A phenylalanine carried on a loop is the most distinctive residue of this site on the dinitrogenase iron-molybdenum cofactor biosynthesis domain-containing protein from Thermoprotei. All structures and outcomes described here were computed, not measured.

Target sequence: MRVGIPCVKSGERFYISPHFGRAPYFALYEVSEEGVKLVKIEENPHGTKEHRGGEGRLIIDLLLKNGVEGVVVYGIGSGAFYRLRENGVKIFAVDKFMPVEEALELLRAGKLKEAEKPLEHD

Starting minibinder, 92 residues: SEDELTDLSVEAALRALKRQTEKARERGDEEEEEDLKDSIVIIKNLYKLYLKFRGKNEEKEEIYREDLLDMIKGQSEEVREEYEEEFRRVAQ

Predicted starting complex, target first:
């Protein structure tokens, strides 16, 4: 399954971002029974200078263009949430801040629930 | 100790970021205000990870301390200048 995950870089590692639309990066992984494999890391197309309009529409388009079938999030606002759902993208949630690959291993192990509504963490 | 220095660095960084956030709001710089707020959230979460493993897993503690301190050092020059003032204040 092709999976997108919003992330921040700290040191040499990437961590799941508390925010979806303002995340500096989005990592694309292939997640399967054989493991988690990094495909690429994309910078947020909105850059660092503005809060994203259209509820992260450029981000959603980037993810869909890359064949993303699911996302793993820590937080996600209503606009991005419902736009992803209407495009058939599954939304999985973690309950705490963690390294990106830890979150993806939880997904691979079937330990993440699909989110039924938007999630905010402040 | 190294633990005490880490705790003081986080306290100083959060105080500096809060003051810089207030300054950005006062001058109407909404983008900078939001970026500073995001930095506060990220630093708080890295600190929680560090604390989770402090005294429990030396390897993970060191990794998260390094990442936490790198995040603080990667702040803007204005934030770092205020951080240094706050750090001297809290270390007295």
């Amino acid at each position: 399954m092709r999976v997108g995950i919003p992330c921040v870089k700290s040191g040499e590692r990437f961590y799941i971002s508390p925010h979806f639309g303002r995340a500096p990066y989005f990592a694309l992984y292939e997640v399967s029974e054989e493991g988690v494999k990094l495909v690429k890391i994309e910078e947020n197309p909105h850059g660092t200078k503005e809060h994203r309009g259209g509820e992260g529409r450029l981000i959603i388009d980037l993810l869909l263009k890359n064949g993303v079938e699911g996302v793993v999030v820590y937080g996600i606002g209503s606009g991005a949430f419902y736009r992803l759902r209407e495009n058939g993208v599954k939304i999985f949630a973690v309950d705490k801040f963690m390294p990106v690959e830890e979150a993806l291993e939880l997904l691979r192990a079937g330990k993440l629930k699909e989110a039924e509504k938007p999630l905010e963490h402040d | 100790s190294e633990d005490e220095l880490t705790d003081l660095s986080v306290e100083a960084a959060l105080r500096a970021l809060k003051r810089q956030t207030e300054k950005a709001r006062e001058r109407g710089d909404e983008e900078e205000e939001e970026d500073l707020k995001d930095s506060i959230v990220i630093i708080k979460n890295l600190y929680k990870l560090y604390l989770k493993f402090r005294g429990k897993n030396e390897e993970k503690e060191e990794i998260y301390r390094e990442d936490l301190l790198d995040m603080i050092k990667g702040q803007s020059e204005e934030v770092r200048e205020e951080y240094e003032e706050e750090f001297r204040r809290v270390a007295q």

The binder's second helix lay against that residue, target Phe97, and reached past target Tyr15 and Pro18 to form salt bridges with target Arg22. Its third helix met target Ser10, Arg13 and Tyr15. All mutations were in the binder.

## Trial 1: Ser76Ile

The Ser76Ile variant was predicted to bind less tightly than the starting design. Neither side chain at this loop position touched the target steadily, yet the pose shifted. Binder Asp38 lost its salt bridge to target Arg22, and the binder's packing on target Val8 and Pro18 thinned, although new contacts formed elsewhere. The effect appeared indirect.

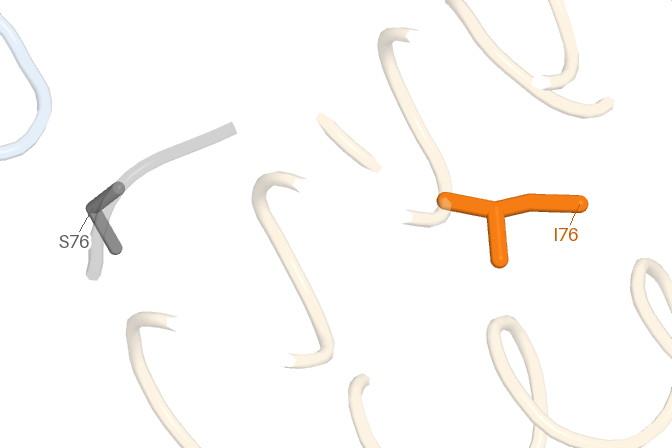
Ser76Ile, with the old binder laid onto the new pose, the old side chain gray and the new orange; target residues, otherwise blue, are too distant to be drawn. Here and below, any dashes link polar atoms that lie close in one sampled model; only those that persist from model to model count as bonds in the text.

## Trial 2: Leu49Phe

For Leu49Phe, predicted binding deteriorated sharply. In helix 2, the leucine had spanned target Tyr15 and Phe97, whereas the ring traded Tyr15 for target Met98. Helix 3 also lost contacts with target Ser10, Arg13 and Pro99, suggesting that the extra bulk disturbed its seating.

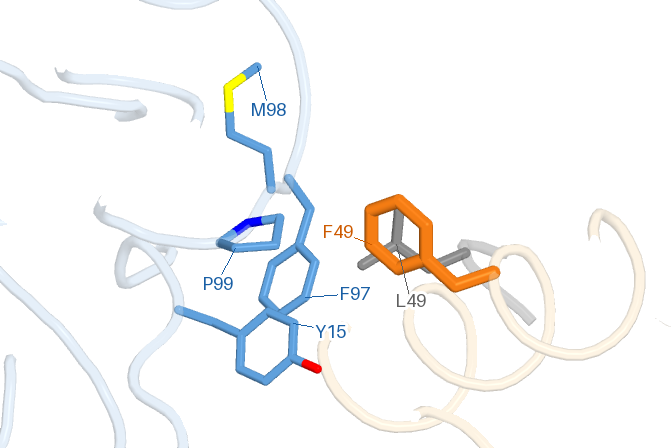
Leu49Phe with target Tyr15, Phe97, Met98 and Pro99.

## Trial 3: Asn45Gly and Leu46Phe

The Asn45Gly, Leu46Phe variant was expected to bind far worse. Both original helix 2 residues had touched target Phe97, but the variant could not be placed reliably. Glycine removes a side chain and tends to destabilize helices, though the two mutations' effects could not be separated.

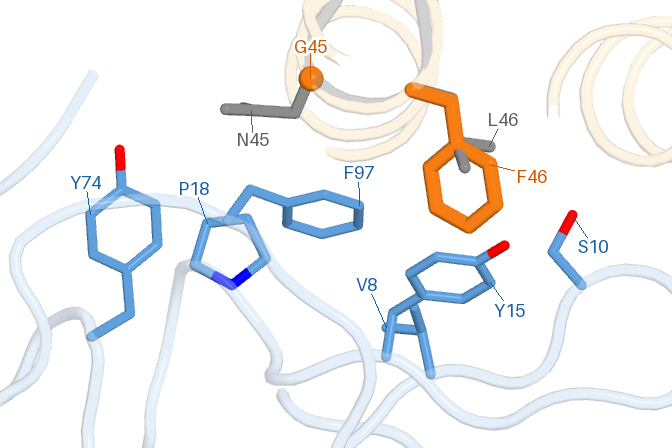
Asn45Gly and Leu46Phe laid onto the earlier pose, with target residues including Tyr15, Pro18 and Phe97.

## Trial 4: Glu34Leu

The Glu34Leu variant was predicted to bind far more tightly and became the running best. The helix 2 glutamate had only grazed target Arg22, while leucine settled against it. Binder Asp35 and Asp38 already paired with that arginine's charge, so covering its hydrocarbon stem was plausibly worth more than another acid.

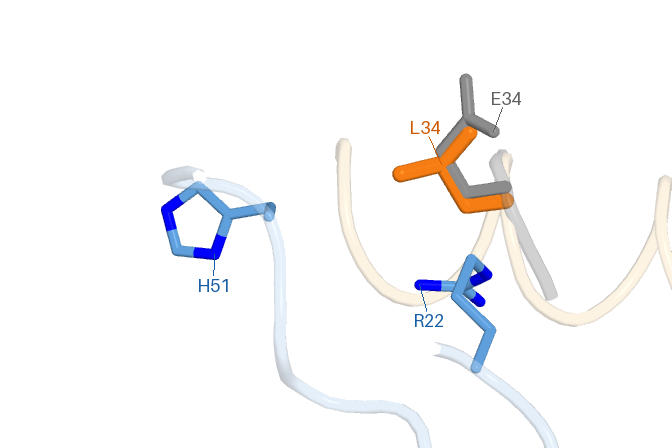
Glu34Leu with target Arg22 and His51.

## Trial 5: Ile42Phe

With Ile42Phe, modelled binding weakened. The helix 2 isoleucine had rested on target Val8 and Pro18. The ring kept Val8, gave up Pro18 and reached target Ser10, Tyr15 and Phe97. Meanwhile binder Leu34 and Asp35 lost hold of target Arg22, which may have outweighed the wider packing.

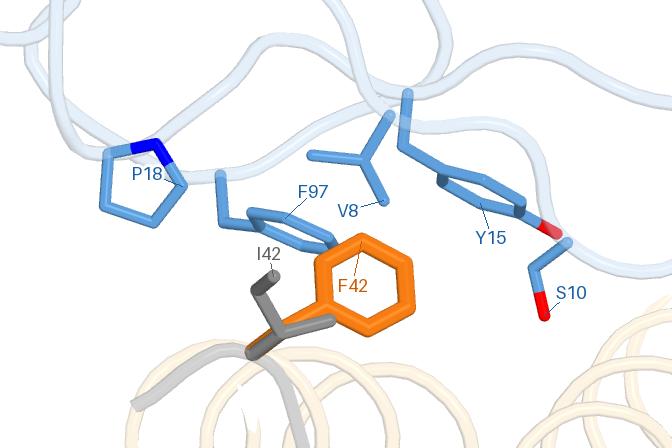
Ile42Phe with target Val8, Ser10, Tyr15, Pro18 and Phe97.

## Trial 6: Leu34Lys

The Leu34Lys variant bound far worse in the prediction. Lysine still lay against target Arg22, as leucine had, so lost contact was no explanation. The likely cost was placing one positive charge beside another.

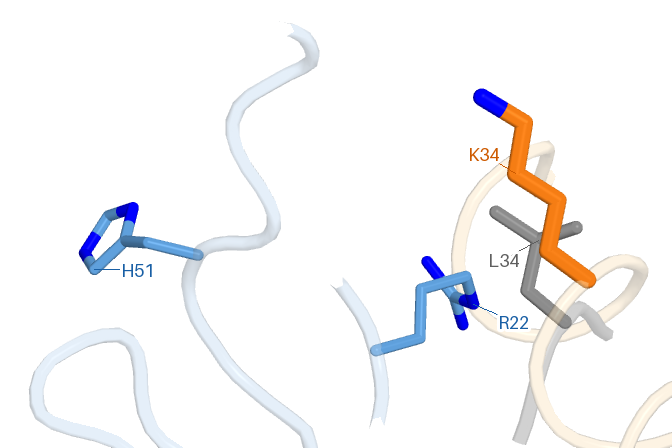
Leu34Lys with target Arg22 and His51.

## Trial 7: Leu34Arg

The Leu34Arg variant was computed to bind less tightly than the running best. Arginine preserved the packing on target Arg22 but brought like charges together, and binder Asp35 lost its salt bridge there. A new bridge to target Glu50 may explain why the penalty was milder than with lysine. Leu34 stayed.

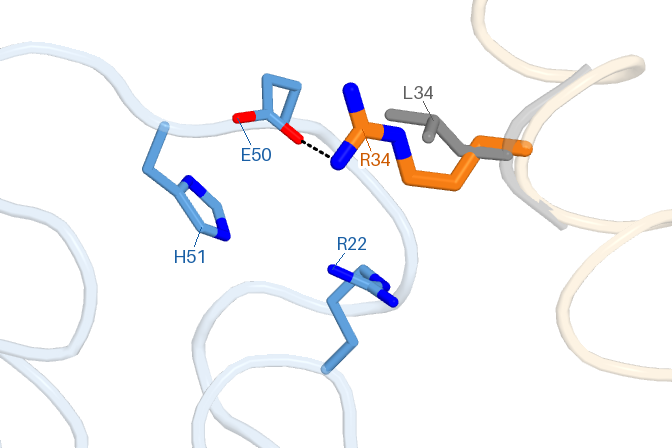
Leu34Arg with target Arg22, Glu50 and His51.

## Trial 8: Glu31Asp and Leu46Phe

For Glu31Asp with Leu46Phe, predicted binding fell steeply. Glu31, in helix 2, had brushed target Arg22 and His51, while the shorter aspartate found no lasting partner. Phe46 kept the leucine's contacts with target Tyr15 and Phe97 and added Val8 and Ser10. Binder Ile42 lost target Val8, and binder Asp70 lost target Gly11. This trial alone could not apportion the damage.

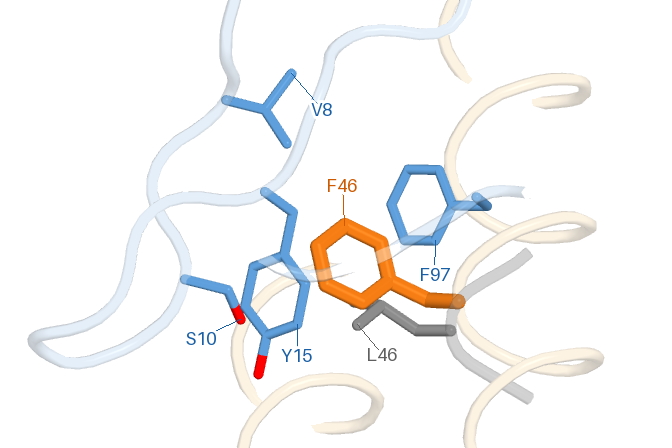
Leu46Phe with target Val8, Ser10, Tyr15 and Phe97.

## Trial 9: Asp67Trp and Asp70Leu

The Asp67Trp, Asp70Leu variant was expected to bind much worse, and no dependable pose emerged. In helix 3, Asp67 had made a backbone hydrogen bond with target Ser10, a hydrogen bond to Tyr15 and a salt bridge to Arg13, while Asp70 had leaned on target Gly11. Dismantling that polar network is a plausible cause, but neither mutation was tested alone.

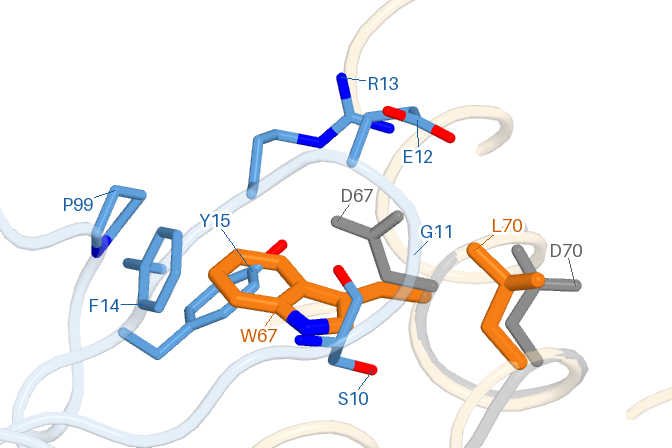
Asp67Trp and Asp70Leu laid onto the earlier pose, with target residues including Ser10, Gly11, Arg13 and Tyr15.

## Trial 10: Leu46Lys

The Leu46Lys variant was predicted to bind far less tightly than the running best, and its placement was uncertain. Leucine had sat against target Tyr15 and Phe97. Burying a charged amine there would presumably strip away its water without adequate compensation.

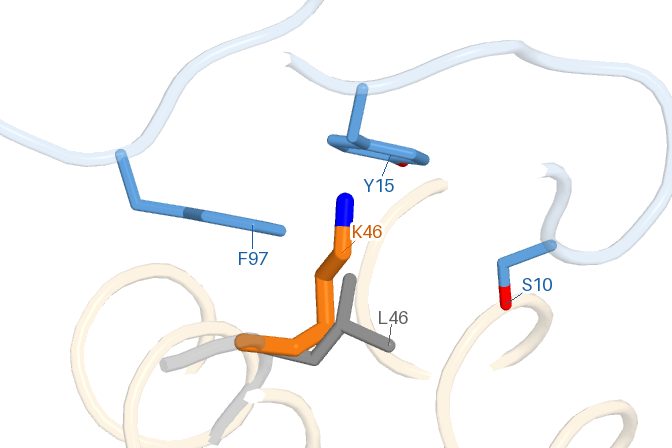
Leu46Lys laid onto the earlier pose, with target Ser10, Tyr15 and Phe97.

## Trial 11: Leu46Phe and Asp70Glu

For Leu46Phe with Asp70Glu, predicted binding improved, and both joined Leu34 in the running best. Phe46 again extended the packing from target Tyr15 and Phe97 to Val8 and Ser10. Glu70 only skimmed target Ser10 and Gly11, where aspartate had rested on Gly11, and binder Met71 stopped packing against Ser10. The ring's broader coverage is an attractive explanation, but the gain belongs to the pair.

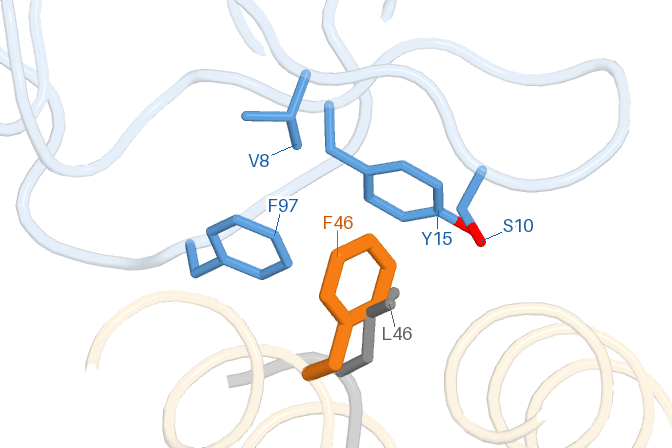
Leu46Phe with target Val8, Ser10, Tyr15 and Phe97.

## Trial 12: Glu31Asp

The Glu31Asp variant bound far worse in the model. It exchanged glancing contacts with target Arg22 and His51 for packing and a salt bridge with target Arg52, so the contacts do not explain the loss. Aspartate's lower helix propensity might contribute. The result suggests that this mutation also hurt in trial 8.

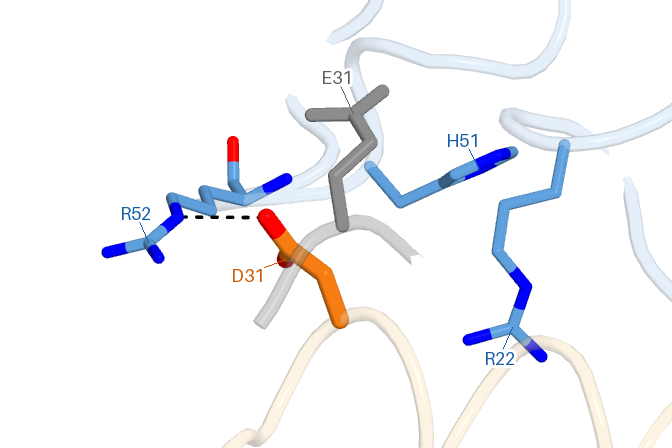
Glu31Asp with target Arg22, His51 and Arg52.

## Trial 13: Ile42Val and Phe46Lys

The Ile42Val, Phe46Lys variant was computed to bind much less tightly than the running best and could not be positioned with confidence. Valine trimmed the side chain facing target Val8 and Pro18, while lysine put a charge where the ring had covered target Tyr15 and Phe97. Trial 10 makes lysine the likelier culprit without clearing valine.

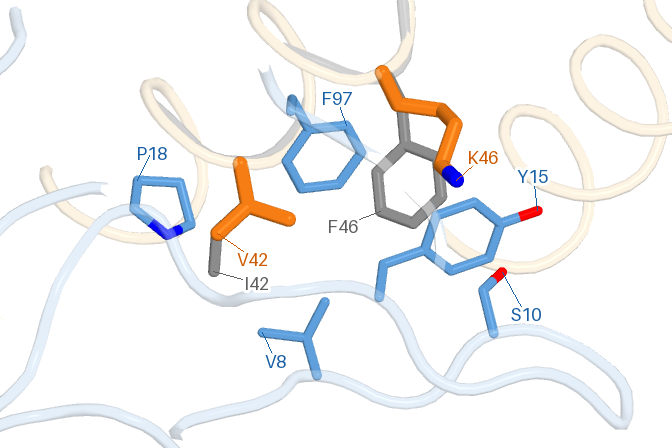
Ile42Val and Phe46Lys laid onto the earlier pose, with target Val8, Ser10, Tyr15, Pro18 and Phe97.

## Trial 14: Asn45Ile

With Asn45Ile, predicted binding deteriorated greatly, leaving no trustworthy pose. In the running best, the asparagine lay against target Pro18 and Phe97 and hydrogen-bonded to target Tyr74. Isoleucine cannot make that bond, and its branched shape may have fitted poorly.

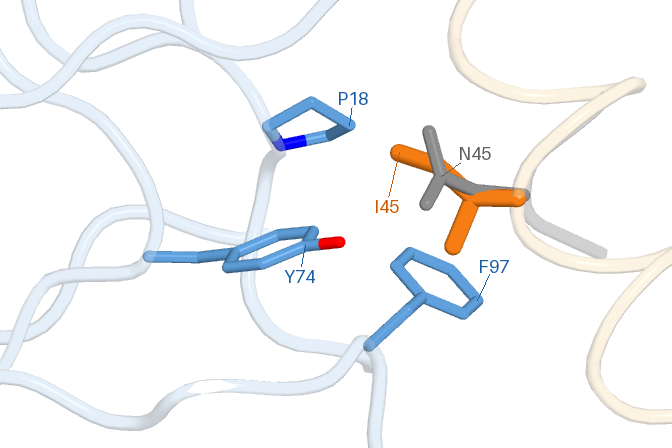
Asn45Ile laid onto the earlier pose, with target Pro18, Tyr74 and Phe97.

## Trial 15: Glu31Ile

The Glu31Ile variant was expected to bind far worse. The faint contacts with target Arg22 and His51 disappeared, the pose moved, and binder Asp38 no longer packed against Arg22. Since aspartate had also fared badly, glutamate's reach and charge may both matter, though its sparse contacts leave the reason unclear.

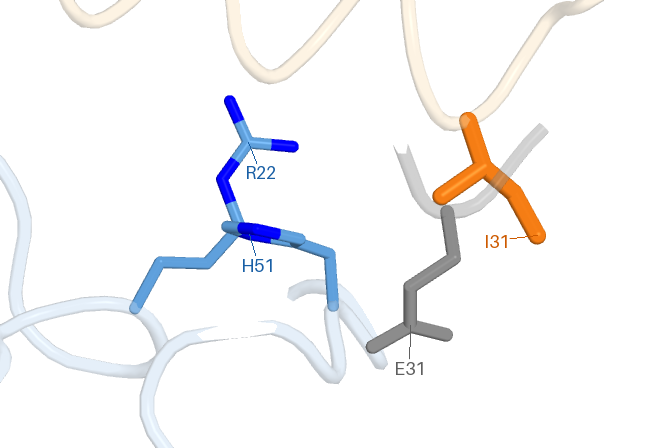
Glu31Ile with target Arg22 and His51.

## Trial 16: Asp38Leu and Lys52Ile

The Asp38Leu, Lys52Ile variant was predicted to bind far less tightly than the running best. Asp38 had hydrogen-bonded to target His19 and formed a salt bridge with target Arg22, while Lys52, further along helix 2, had sat near the like charge of target Lys96. The binder shifted, and neither replacement held a contact. Losing the aspartate's interactions probably outweighed any relief of repulsion, although the two were not separated.

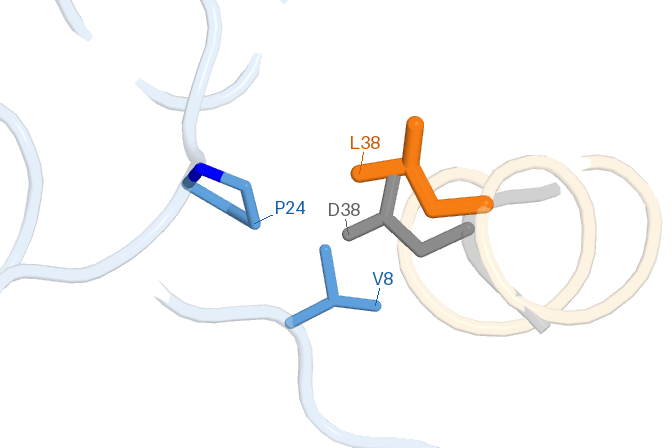
Asp38Leu, with the old binder laid onto the new pose and target Val8 and Pro24 drawn.

## The final design

The overall best came from trial 11 and carried Glu34Leu, Leu46Phe and Asp70Glu. It was predicted to bind far better than the start, with a confidently modelled interface.

Final sequence: SEDELTDLSVEAALRALKRQTEKARERGDEEEELDLKDSIVIIKNFYKLYLKFRGKNEEKEEIYREDLLEMIKGQSEEVREEYEEEFRRVAQ

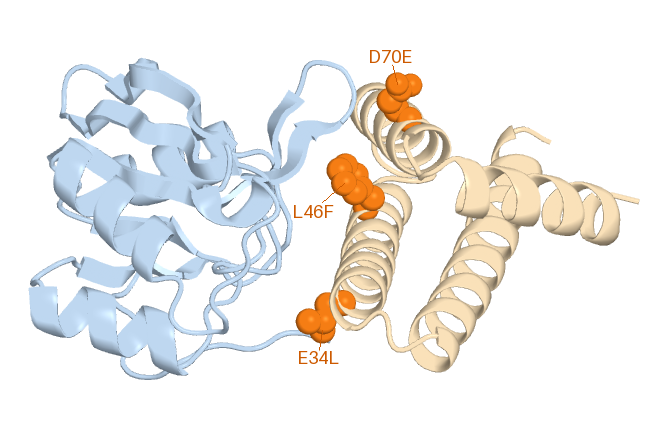
The final complex, with the target pale blue, the binder pale orange and side chains that differ from the start as orange spheres.

## What this target wants

The predictions favor a hydrophobic center on helix 2, with binder Ile42, Phe46 and Leu49 covering target Val8, Tyr15, Pro18 and Phe97. Aliphatic side chains did better than phenylalanine at 42 and 49, and phenylalanine at 46 was favored only alongside Glu70. Around target Arg22, they favor a nonpolar leucine at binder position 34 among the acids Glu31, Asp35 and Asp38.

They also favor keeping short polar side chains with specific partners: binder Asp38 for target His19 and Arg22, binder Asn45 for target Tyr74, and binder Asp67 for target Ser10, Arg13 and Tyr15. They argue against positive charge at binder positions 34 and 46, and against assuming that residues with little or no contact, such as binder Glu31 and Ser76, are free to change.